# Reading a nanobody interface on Omp10

The target is the outer membrane lipoprotein Omp10 from Rhizobiaceae: MKIKASLVLIAAASLSACVSSPQPTRVSAPAQPQGVEGTWVDPNGIVSSFQAGTFNTRSSDSNTLLASGTYTSLSPTLVEINMTSLVRKTQSRVNCALVNPSQLNCTQDSGAQFSLTRRS

The starting binder is a nanobody: QWQLVESGGGLVQAGGSLRLSCTASGFTDDIFMMAWYRQTAGNEREWVAFIRVNGATKYAKSVKGRFTISRDNAKNTVYLQMNSLKPEDTAVYYCATFTIDDDNRYYRHWGQGTPVTVSS

Predicted complex (target, then binder):
Amino acid sequence: MKIKASLVLIAAASLSACVSSPQPTRVSAPAQPQGVEGTWVDPNGIVSSFQAGTFNTRSSDSNTLLASGTYTSLSPTLVEINMTSLVRKTQSRVNCALVNPSQLNCTQDSGAQFSLTRRS
Amino acid sequence: QWQLVESGGGLVQAGGSLRLSCTASGFTDDIFMMAWYRQTAGNEREWVAFIRVNGATKYAKSVKGRFTISRDNAKNTVYLQMNSLKPEDTAVYYCATFTIDDDNRYYRHWGQGTPVTVSS
């Protein structure tokens, strides 16, 4: 596959439209969240955050920490959350599906369901 | 059916004081925090203060030192003592409760609001 190697070189040399290496689009919109990472809200003013395997919930107004835990990606669109409520001191498991970039549909082990919306 | 019953609002001159109260009843889930919010026309509700069931409090910067939130432990009643009132404290004041259910889901419940007018 010499041509591919050459293409790489040629691409590097093609006036380089300056082979703008990084991301062509300057996705200058701040680094768009991939998957579930970021912050999400519900109608009760509870903010959920997902960051680097860590999950937390807080009240949006007072920033009070309400739960903490971890999440694991089961697929590109499905995560499992294991968390401890700091109010009740009990554990919960929740499975959330990313149905579009701004909506999570979640199901608890009890079968109860709820949705989260990405905070803009 | 749960209820939040607020009282104590009214008209007061600048520099004066008011005491708001809010009684929670009929909740089947545990109340772990109660709070006061306020709202002026055309704006979103703004958090004022909270008190946790363990007695911990927090205040918005605009009211710290002038307002005191307290709770009657036996009655699920929260108070807001408002001293040194200013015209900019004019708002509808809302009681809120935060509850947690057996699935560790958090809910915010609103009272009907009690108007406070501070005349100059």
């Amino acid at each position: 596959m010499k041509i591919k190697a050459s293409l790489v070189l040629i691409a590097a040399a093609s006036l380089s439209a300056c082979v703008s290496s990084p991301q062509p689009t300057r996705v200058s919109a701040p680094a768009q969240p991939q998957g579930v990472e970021g912050t999400w809200v519900d109608p009760n003013g509870i903010v959920s955050s997902f960051q680097a395997g860590t999950f937390n919930t807080r009240s949006s107004d007072s920033n009070t920490l309400l739960a903490s835990g971890t999440y694991t990606s089961l697929s590109p669109t499905l995560v499992e959350i294991n968390m401890t409520s700091l109010v009740r001191k009990t554990q919960s498991r929740v499975n959330c599906a990313l149905v579009n970039p701004s909506q999570l549909n979640c199901t608890q082990d009890s079968g109860a369901q709820f949705s989260l919306t990405r905070r803009s | 059916q749960w209820q939040l019953v607020e009282s104590g609002g009214g008209l007061v001159q600048a520099g004066g004081s008011l005491r708001l109260s809010c009684t929670a009843s009929g909740f089947t889930d545990d109340i772990f925090m109660m709070a006061w919010y306020r709202q002026t026309a055309g704006n979103e509700r703004e958090w004022v203060a909270f008190i946790r069931v363990n007695g911990a409090t927090k205040y918005a910067k605009s009211v710290k030192g002038r307002f005191t939130i307290s709770r009657d432990n036996a009655k699920n009643t929260v108070y807001l003592q408002m001293n040194s009132l200013k015209p900019e404290d004019t708002a509808v004041y809302y009681c809120a409760t935060f509850t947690i259910d057996d699935d560790n889901r958090y809910y915010r419940h609103w009272g009907q609001g009690t108007p406070v007018t501070v005349s100059s």

Numbering runs sequentially along each chain, not by an antibody scheme. All structures and binding outcomes here are computed predictions rather than measurements.

The nanobody's CDR3 loop covers much of the site, including a hydrophobic patch formed by the target's Ile46, Leu66 and Val87. Around that patch, binder Asp102 forms a salt bridge with target Arg88, and binder Arg105 with target Asp42. Phe32 of CDR1 also reaches the patch, while CDR2 and the framework meet the target loop from Asp61 to Thr64.

Each design is built on, and compared with, the best one so far, called the template. Changes are always to the binder.

## CDR3 and its CDR2 neighbour

The first design changes arginine 52 to phenylalanine and tyrosine 106 to phenylalanine, and is a better predicted binder. In CDR2, Arg52 only grazes target Thr64, whereas Phe52 rests against it. In CDR3, losing the hydroxyl at 106 removes hydrogen bonds to target Ser85 and the Leu66 backbone, but the ring stays on the hydrophobic patch and adds target Thr57. Either change could account for the gain, and both enter the template.

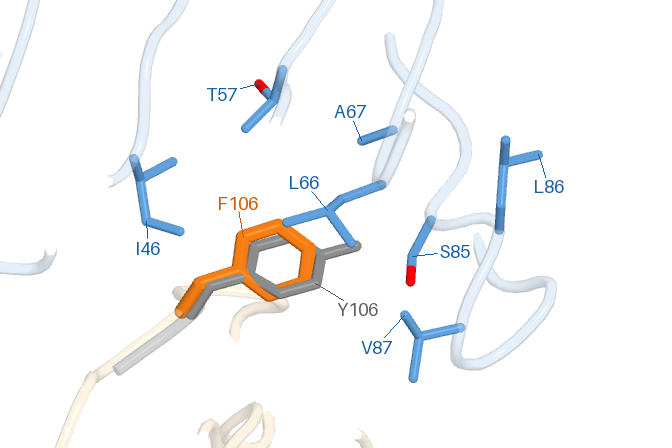
Tyrosine 106 (gray) to phenylalanine (orange), with target residues in blue, including Ile46, Thr57, Leu66, Ser85 and Val87. The close-ups each come from a single predicted structure, whose polar contacts are dashed; only those that persist from model to model count as bonds in the text.

With aspartate 101 to tyrosine and tyrosine 107 to threonine, computed binding goes down sharply. In the template, Asp101 brushes target Arg88 and Tyr107 lies against target Asn44. The changes remove a negative charge near an arginine and an aromatic face beside an amide. Either might matter, but the new complex is too uncertain to show which, and the template stays.

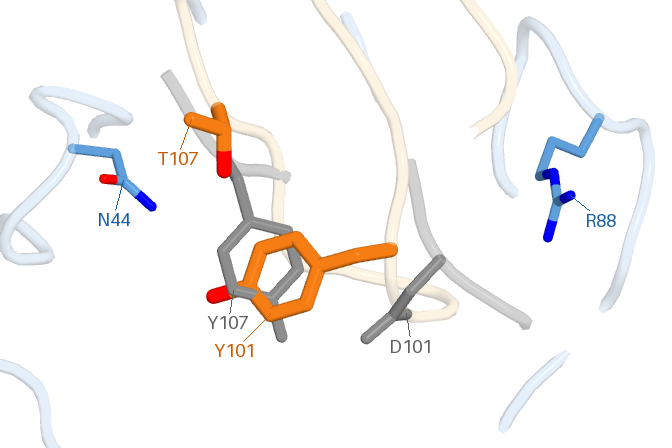
Tyrosine 107 to threonine and aspartate 101 to tyrosine, with target Asn44 and Arg88.

Pairing aspartate 101 to tyrosine with tyrosine 107 to asparagine is predicted to be strongly deleterious. Again the binder cannot be placed reliably. It is tempting to blame the shared Tyr101, but both designs also lose the ring at 107, so the causes remain entangled.

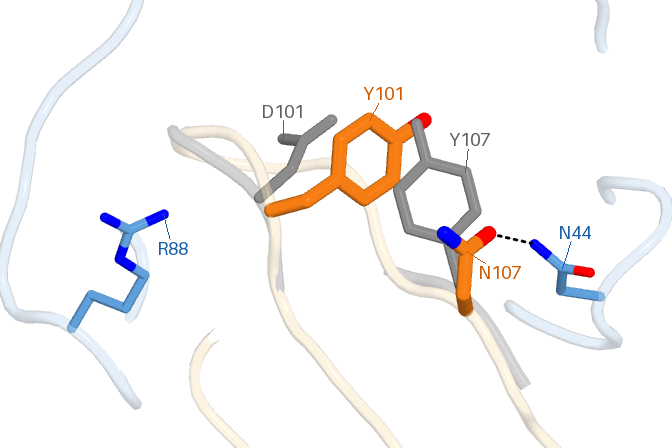
Tyrosine 107 to asparagine and aspartate 101 to tyrosine, beside target Asn44 and Arg88.

Changing arginine 105 to leucine gives a much poorer predicted binder. Both side chains contact target Phe114, and binder Asp103 even gains a contact with target Ala112, so the contacts do not explain the drop. Lost charge is one possibility: Arg105 pairs with target Asp42 in the starting model, although not in this template's.

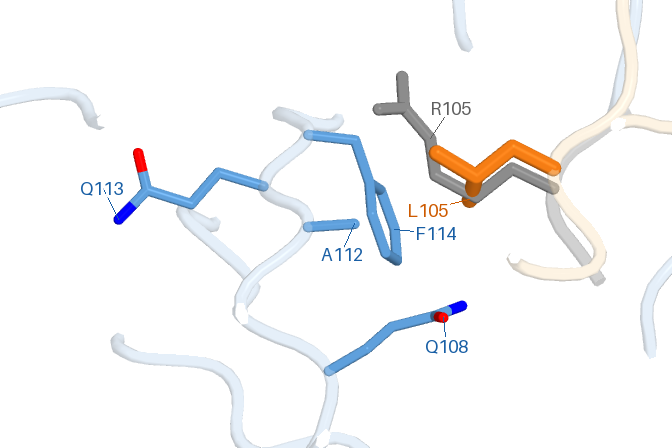
Arginine 105 to leucine, near target Gln108, Ala112 and Phe114.

The combination of phenylalanine 52 to glutamine and phenylalanine 106 to tyrosine is predicted to be roughly neutral. Gln52 hardly reaches target Thr64, while Tyr106 gives up target Thr57 and recovers its hydrogen bonds. Notice that this design differs from the start only at 52, yet matches the template. The earlier gain may therefore owe more to removing Arg52 than to either phenylalanine. The template keeps Phe52 and Phe106.

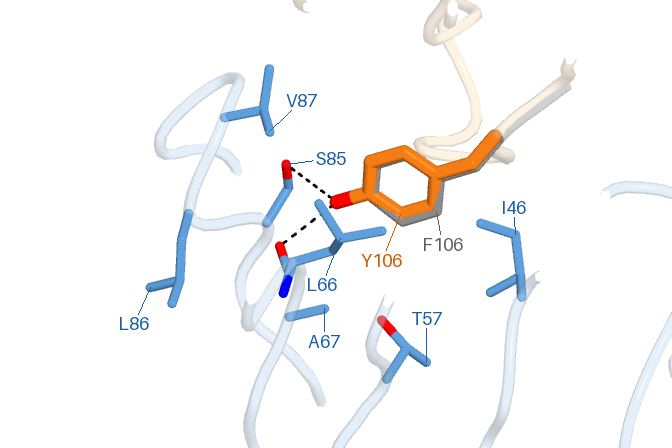
Phenylalanine 106 to tyrosine, among target Ile46, Thr57, Leu66, Ser85 and Val87.

Changing asparagine 104 to phenylalanine and arginine 108 to isoleucine is expected to hurt badly. Asn104 sits against target Ser85 and hydrogen-bonds to target Thr90 and Ser92. Arg108 bonds to the backbone of target Pro43 and, through its own backbone, to target Asn44. Hydrophobic side chains cannot supply hydrogen bonds, which may be why no dependable binding arrangement emerges, though neither change is tested alone.

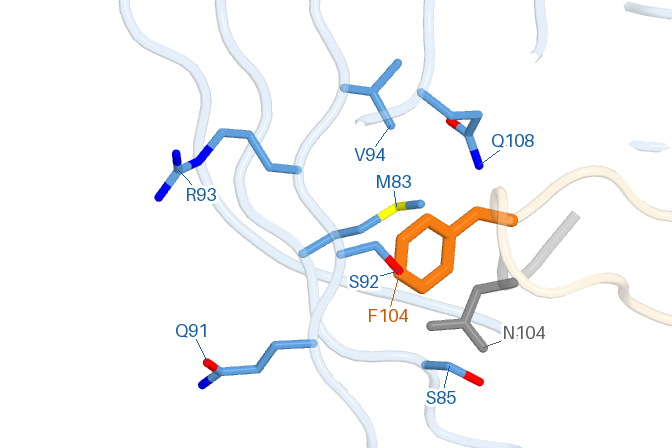
Asparagine 104 to phenylalanine, laid onto the template's pose near target Met83, Ser85, Ser92 and Gln108.

## The hydrophobic patch

Computed binding goes down when phenylalanine 32 is changed to isoleucine. Phe32 spans target Leu66 and Val87, but Ile32 reaches only Val87, and binder Phe106 also loses touch with target Thr57. Hydrophobicity alone seems insufficient here, since the shorter, branched side chain covers less of the patch. Phe32 stays.

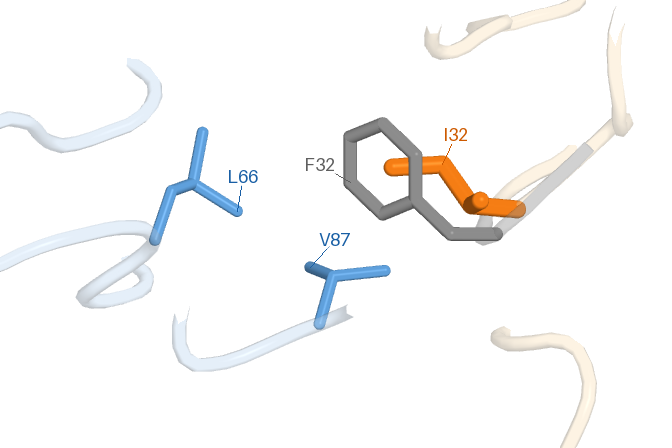
Phenylalanine 32 to isoleucine, with target Leu66 and Val87.

Changing phenylalanine 106 to valine is predicted to be beneficial. Valine keeps target Ile46, gives up Thr57, Leu66 and Val87, and makes a hydrogen bond from its backbone to target Asn44. Elsewhere, binder Lys58 gains a hydrogen bond to target Thr64, while binder Tyr107 eases away from Asn44. A smaller side chain may let the loop settle more favorably, even though it touches less of the patch. Val106 joins the template.

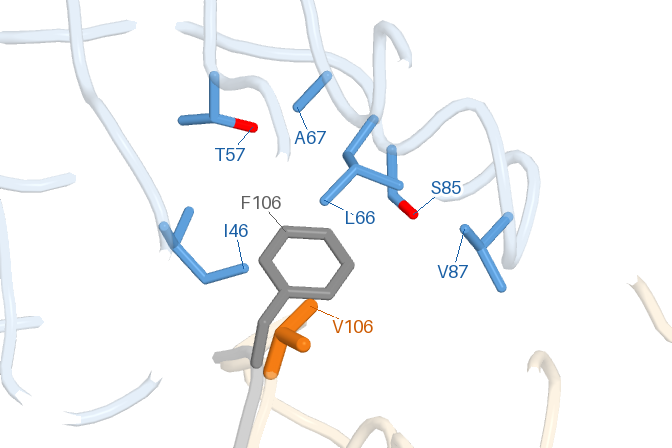
Phenylalanine 106 to valine, among target Ile46, Thr57, Leu66 and Val87.

The design with phenylalanine 32 to tryptophan is a far poorer predicted binder. Phe32 still lies across target Leu66 and Val87 in the template, but with tryptophan the binder has no trustworthy placement. The larger ring system may not fit. Taken with the isoleucine result, this suggests that position 32 is sensitive to size and shape.

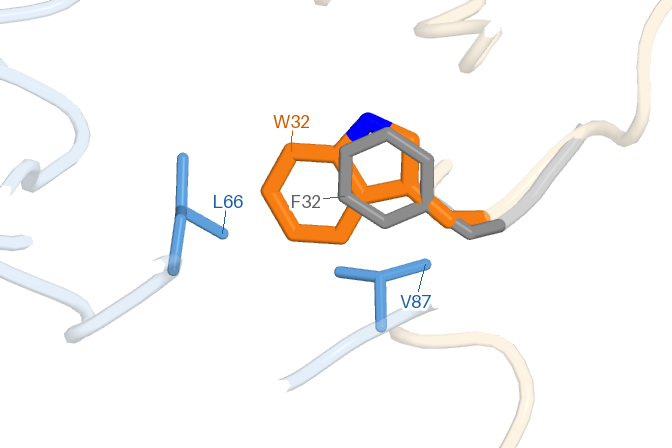
Phenylalanine 32 to tryptophan, overlaid on the template's pose beside target Leu66 and Val87.

## The edges of the site

Isoleucine 100 to glutamate, together with arginine 105 to valine, sends computed binding steeply down. Glu100 keeps the contacts with target Val87 and Arg88 and adds hydrogen bonds to target Ser85 and Arg88, while binder Asp29 gains a salt bridge to Arg88. However, Val105 loses the target Asp42 salt bridge, present in this template, and the Phe114 contact, merely skimming target Gln108. Binder Asp103 also loses its hydrogen bond to target Ser92, and binder Asn104 those to target Arg88 and the Thr90 backbone. New bonds evidently do not guarantee a gain. The leucine result makes position 105 a suspect, but placing a charge beside Val87 could also be costly.

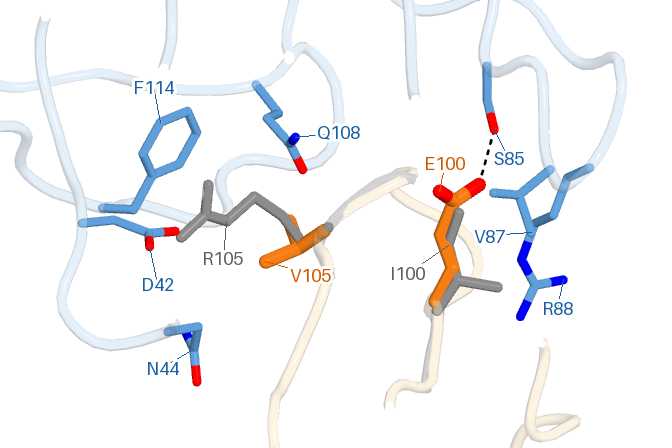
Isoleucine 100 to glutamate and arginine 105 to valine, with target Asp42, Ser85, Val87, Arg88 and Phe114.

Changing lysine 58 to asparagine and tyrosine 107 to phenylalanine is predicted to be highly deleterious. Lys58 lies along target Ser62 and hydrogen-bonds to its backbone and to target Thr64, whereas Tyr107 now only brushes target Asn44. Asparagine may be too short to replace the lysine. Still, the modelled complex is unreliable, and a role for the lost tyrosine hydroxyl cannot be excluded.

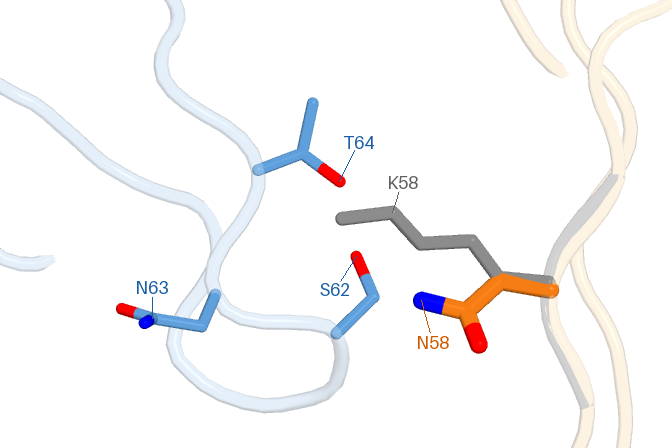
Lysine 58 to asparagine, laid onto the template's pose by target Ser62, Asn63 and Thr64.

Together, phenylalanine 50 to threonine and aspartate 103 to tyrosine are expected to help. Thr50 retains only a faint version of Phe50's contact with target Asp61 and Ser62. At 103, hydrogen bonds to target Ser92, Gln108 and Ser110 give way to a tyrosine lying against target Asp109 and Ser110. The ring offers a broad surface, and the change removes a negative charge near Asp109, a plausible benefit, although trimming position 50 may contribute too. Both changes are carried forward.

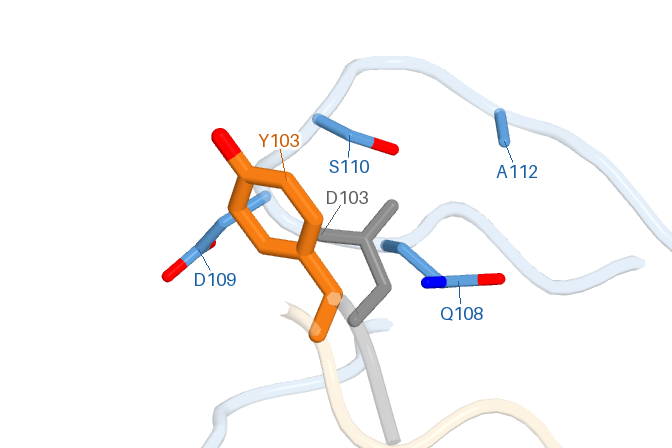
Aspartate 103 to tyrosine, with target Gln108, Asp109, Ser110 and Ala112.

Lysine 58 to glutamine with tyrosine 103 to asparagine makes a much poorer predicted binder. The changes remove the amine that bonds to target Ser62 and Thr64 and the ring that covers target Asp109 and Ser110. Disturbing both regions at once may explain why the prediction finds no convincing arrangement, but their shares are unknown.

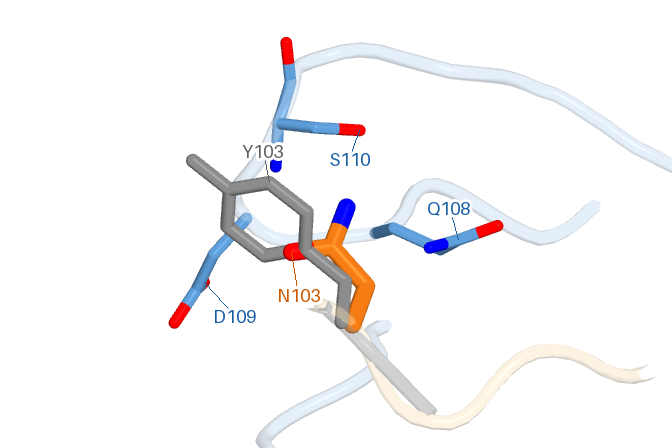
Tyrosine 103 to asparagine, overlaid on the template's pose near target Gln108, Asp109 and Ser110.

## Between the patch and target Asn44

Changing valine 106 to phenylalanine lowers computed binding. The ring regains target Thr57, Leu66 and Val87, but the backbone hydrogen bond to target Asn44 disappears. Binder Tyr103 gains a backbone bond to target Gln108 while leaving Asp109, and binder Asn104 no longer nestles against target Ser92. Valine thus beats phenylalanine in two backgrounds, perhaps because bulk here shifts the rest of CDR3. Val106 stays.

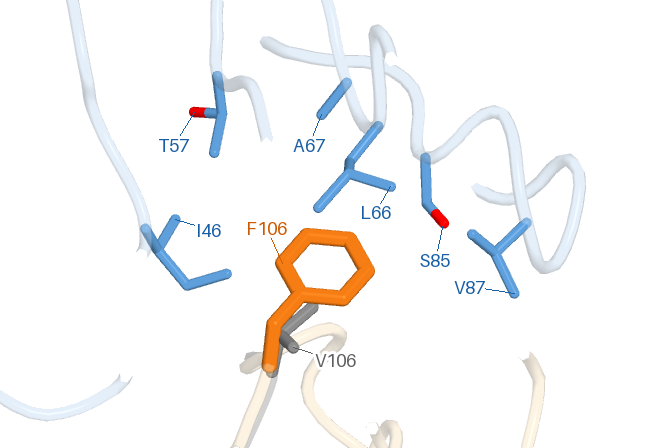
Valine 106 to phenylalanine, among target Ile46, Thr57, Leu66 and Val87.

The pair phenylalanine 32 to tyrosine and tyrosine 107 to glycine is expected to hurt greatly. In the template, Phe32 covers target Leu66 and Val87, and Tyr107 has only glancing contact with target Asn44 and Gln108. The new interface is too uncertain to read. A hydroxyl may suit the hydrophobic patch poorly, and glycine may make CDR3 too flexible.

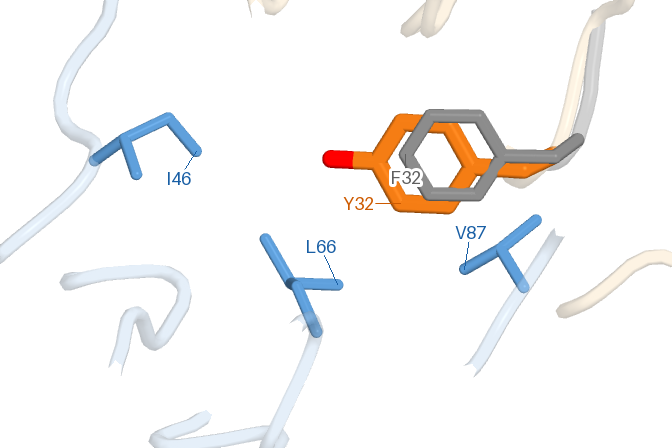
Phenylalanine 32 to tyrosine, with target Ile46, Leu66 and Val87.

With threonine 50 to phenylalanine and arginine 108 to glutamine, computed binding falls a long way. In the template, Thr50 just reaches target Asp61 and Ser62, while Arg108 holds target Pro43 and Asn44. The changed binder has no reliable position. Because earlier templates accommodate Phe50, losing the long, charged arginine is the likelier cause, though this design does not isolate it.

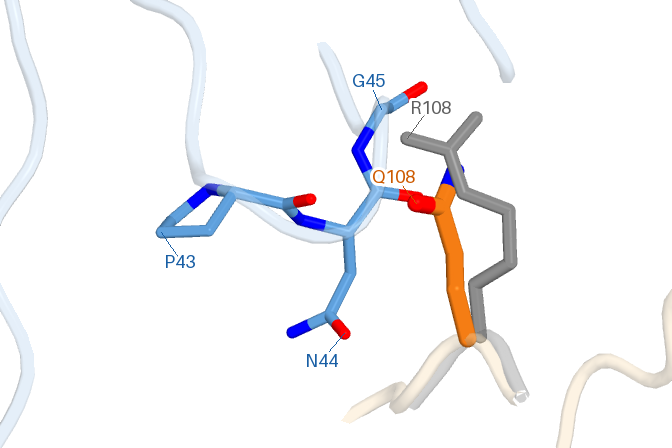
Arginine 108 to glutamine, laid onto the template's pose beside target Pro43, Asn44 and Gly45.

## The whole interface

The best design carries Thr50, Phe52, Tyr103 and Val106. It is a far better predicted binder than the start, and its interface is modelled with confidence.

Its sequence is: QWQLVESGGGLVQAGGSLRLSCTASGFTDDIFMMAWYRQTAGNEREWVATIFVNGATKYAKSVKGRFTISRDNAKNTVYLQMNSLKPEDTAVYYCATFTIDDYNRVYRHWGQGTPVTVSS

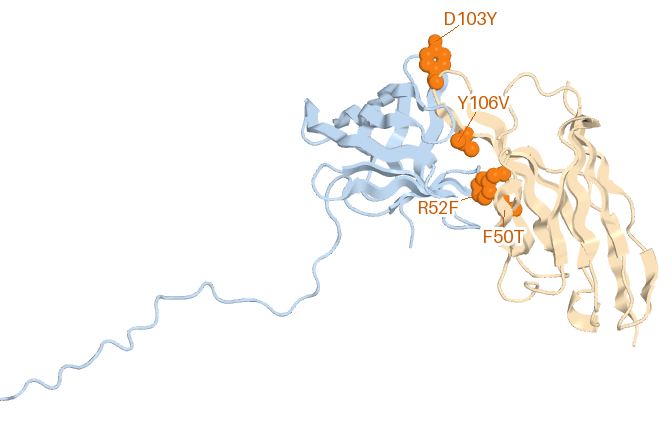
The final complex, with the target pale blue, the binder pale orange and side chains that differ from the start as orange spheres.

On the target's hydrophobic patch, the predictions favor carefully sized nonpolar side chains: phenylalanine at binder position 32 and compact valine at 106, with Ile100 retained beside target Val87.

Around the patch, they favor keeping the binder's polar network: Asp102 with target Arg88, Asn104 with target Thr90 and Ser92, Arg105 with target Asp42 and Phe114, and Arg108 with target Pro43 and Asn44. Binder Lys58 and the untested framework residues Tyr37 and Trp47 hold the target's Asp61 to Thr64 loop. Tyrosine at 103 is favored together with threonine at 50, and an uncharged residue appears preferable at 52.

The clearest things to avoid are isoleucine or tryptophan at 32, leucine at 105 and phenylalanine at 106. Every design that replaces Lys58, Ile100, Asp101, Asn104, Tyr107 or Arg108 is also a much poorer predicted binder, so these are prudent to keep, although that evidence comes only from paired changes.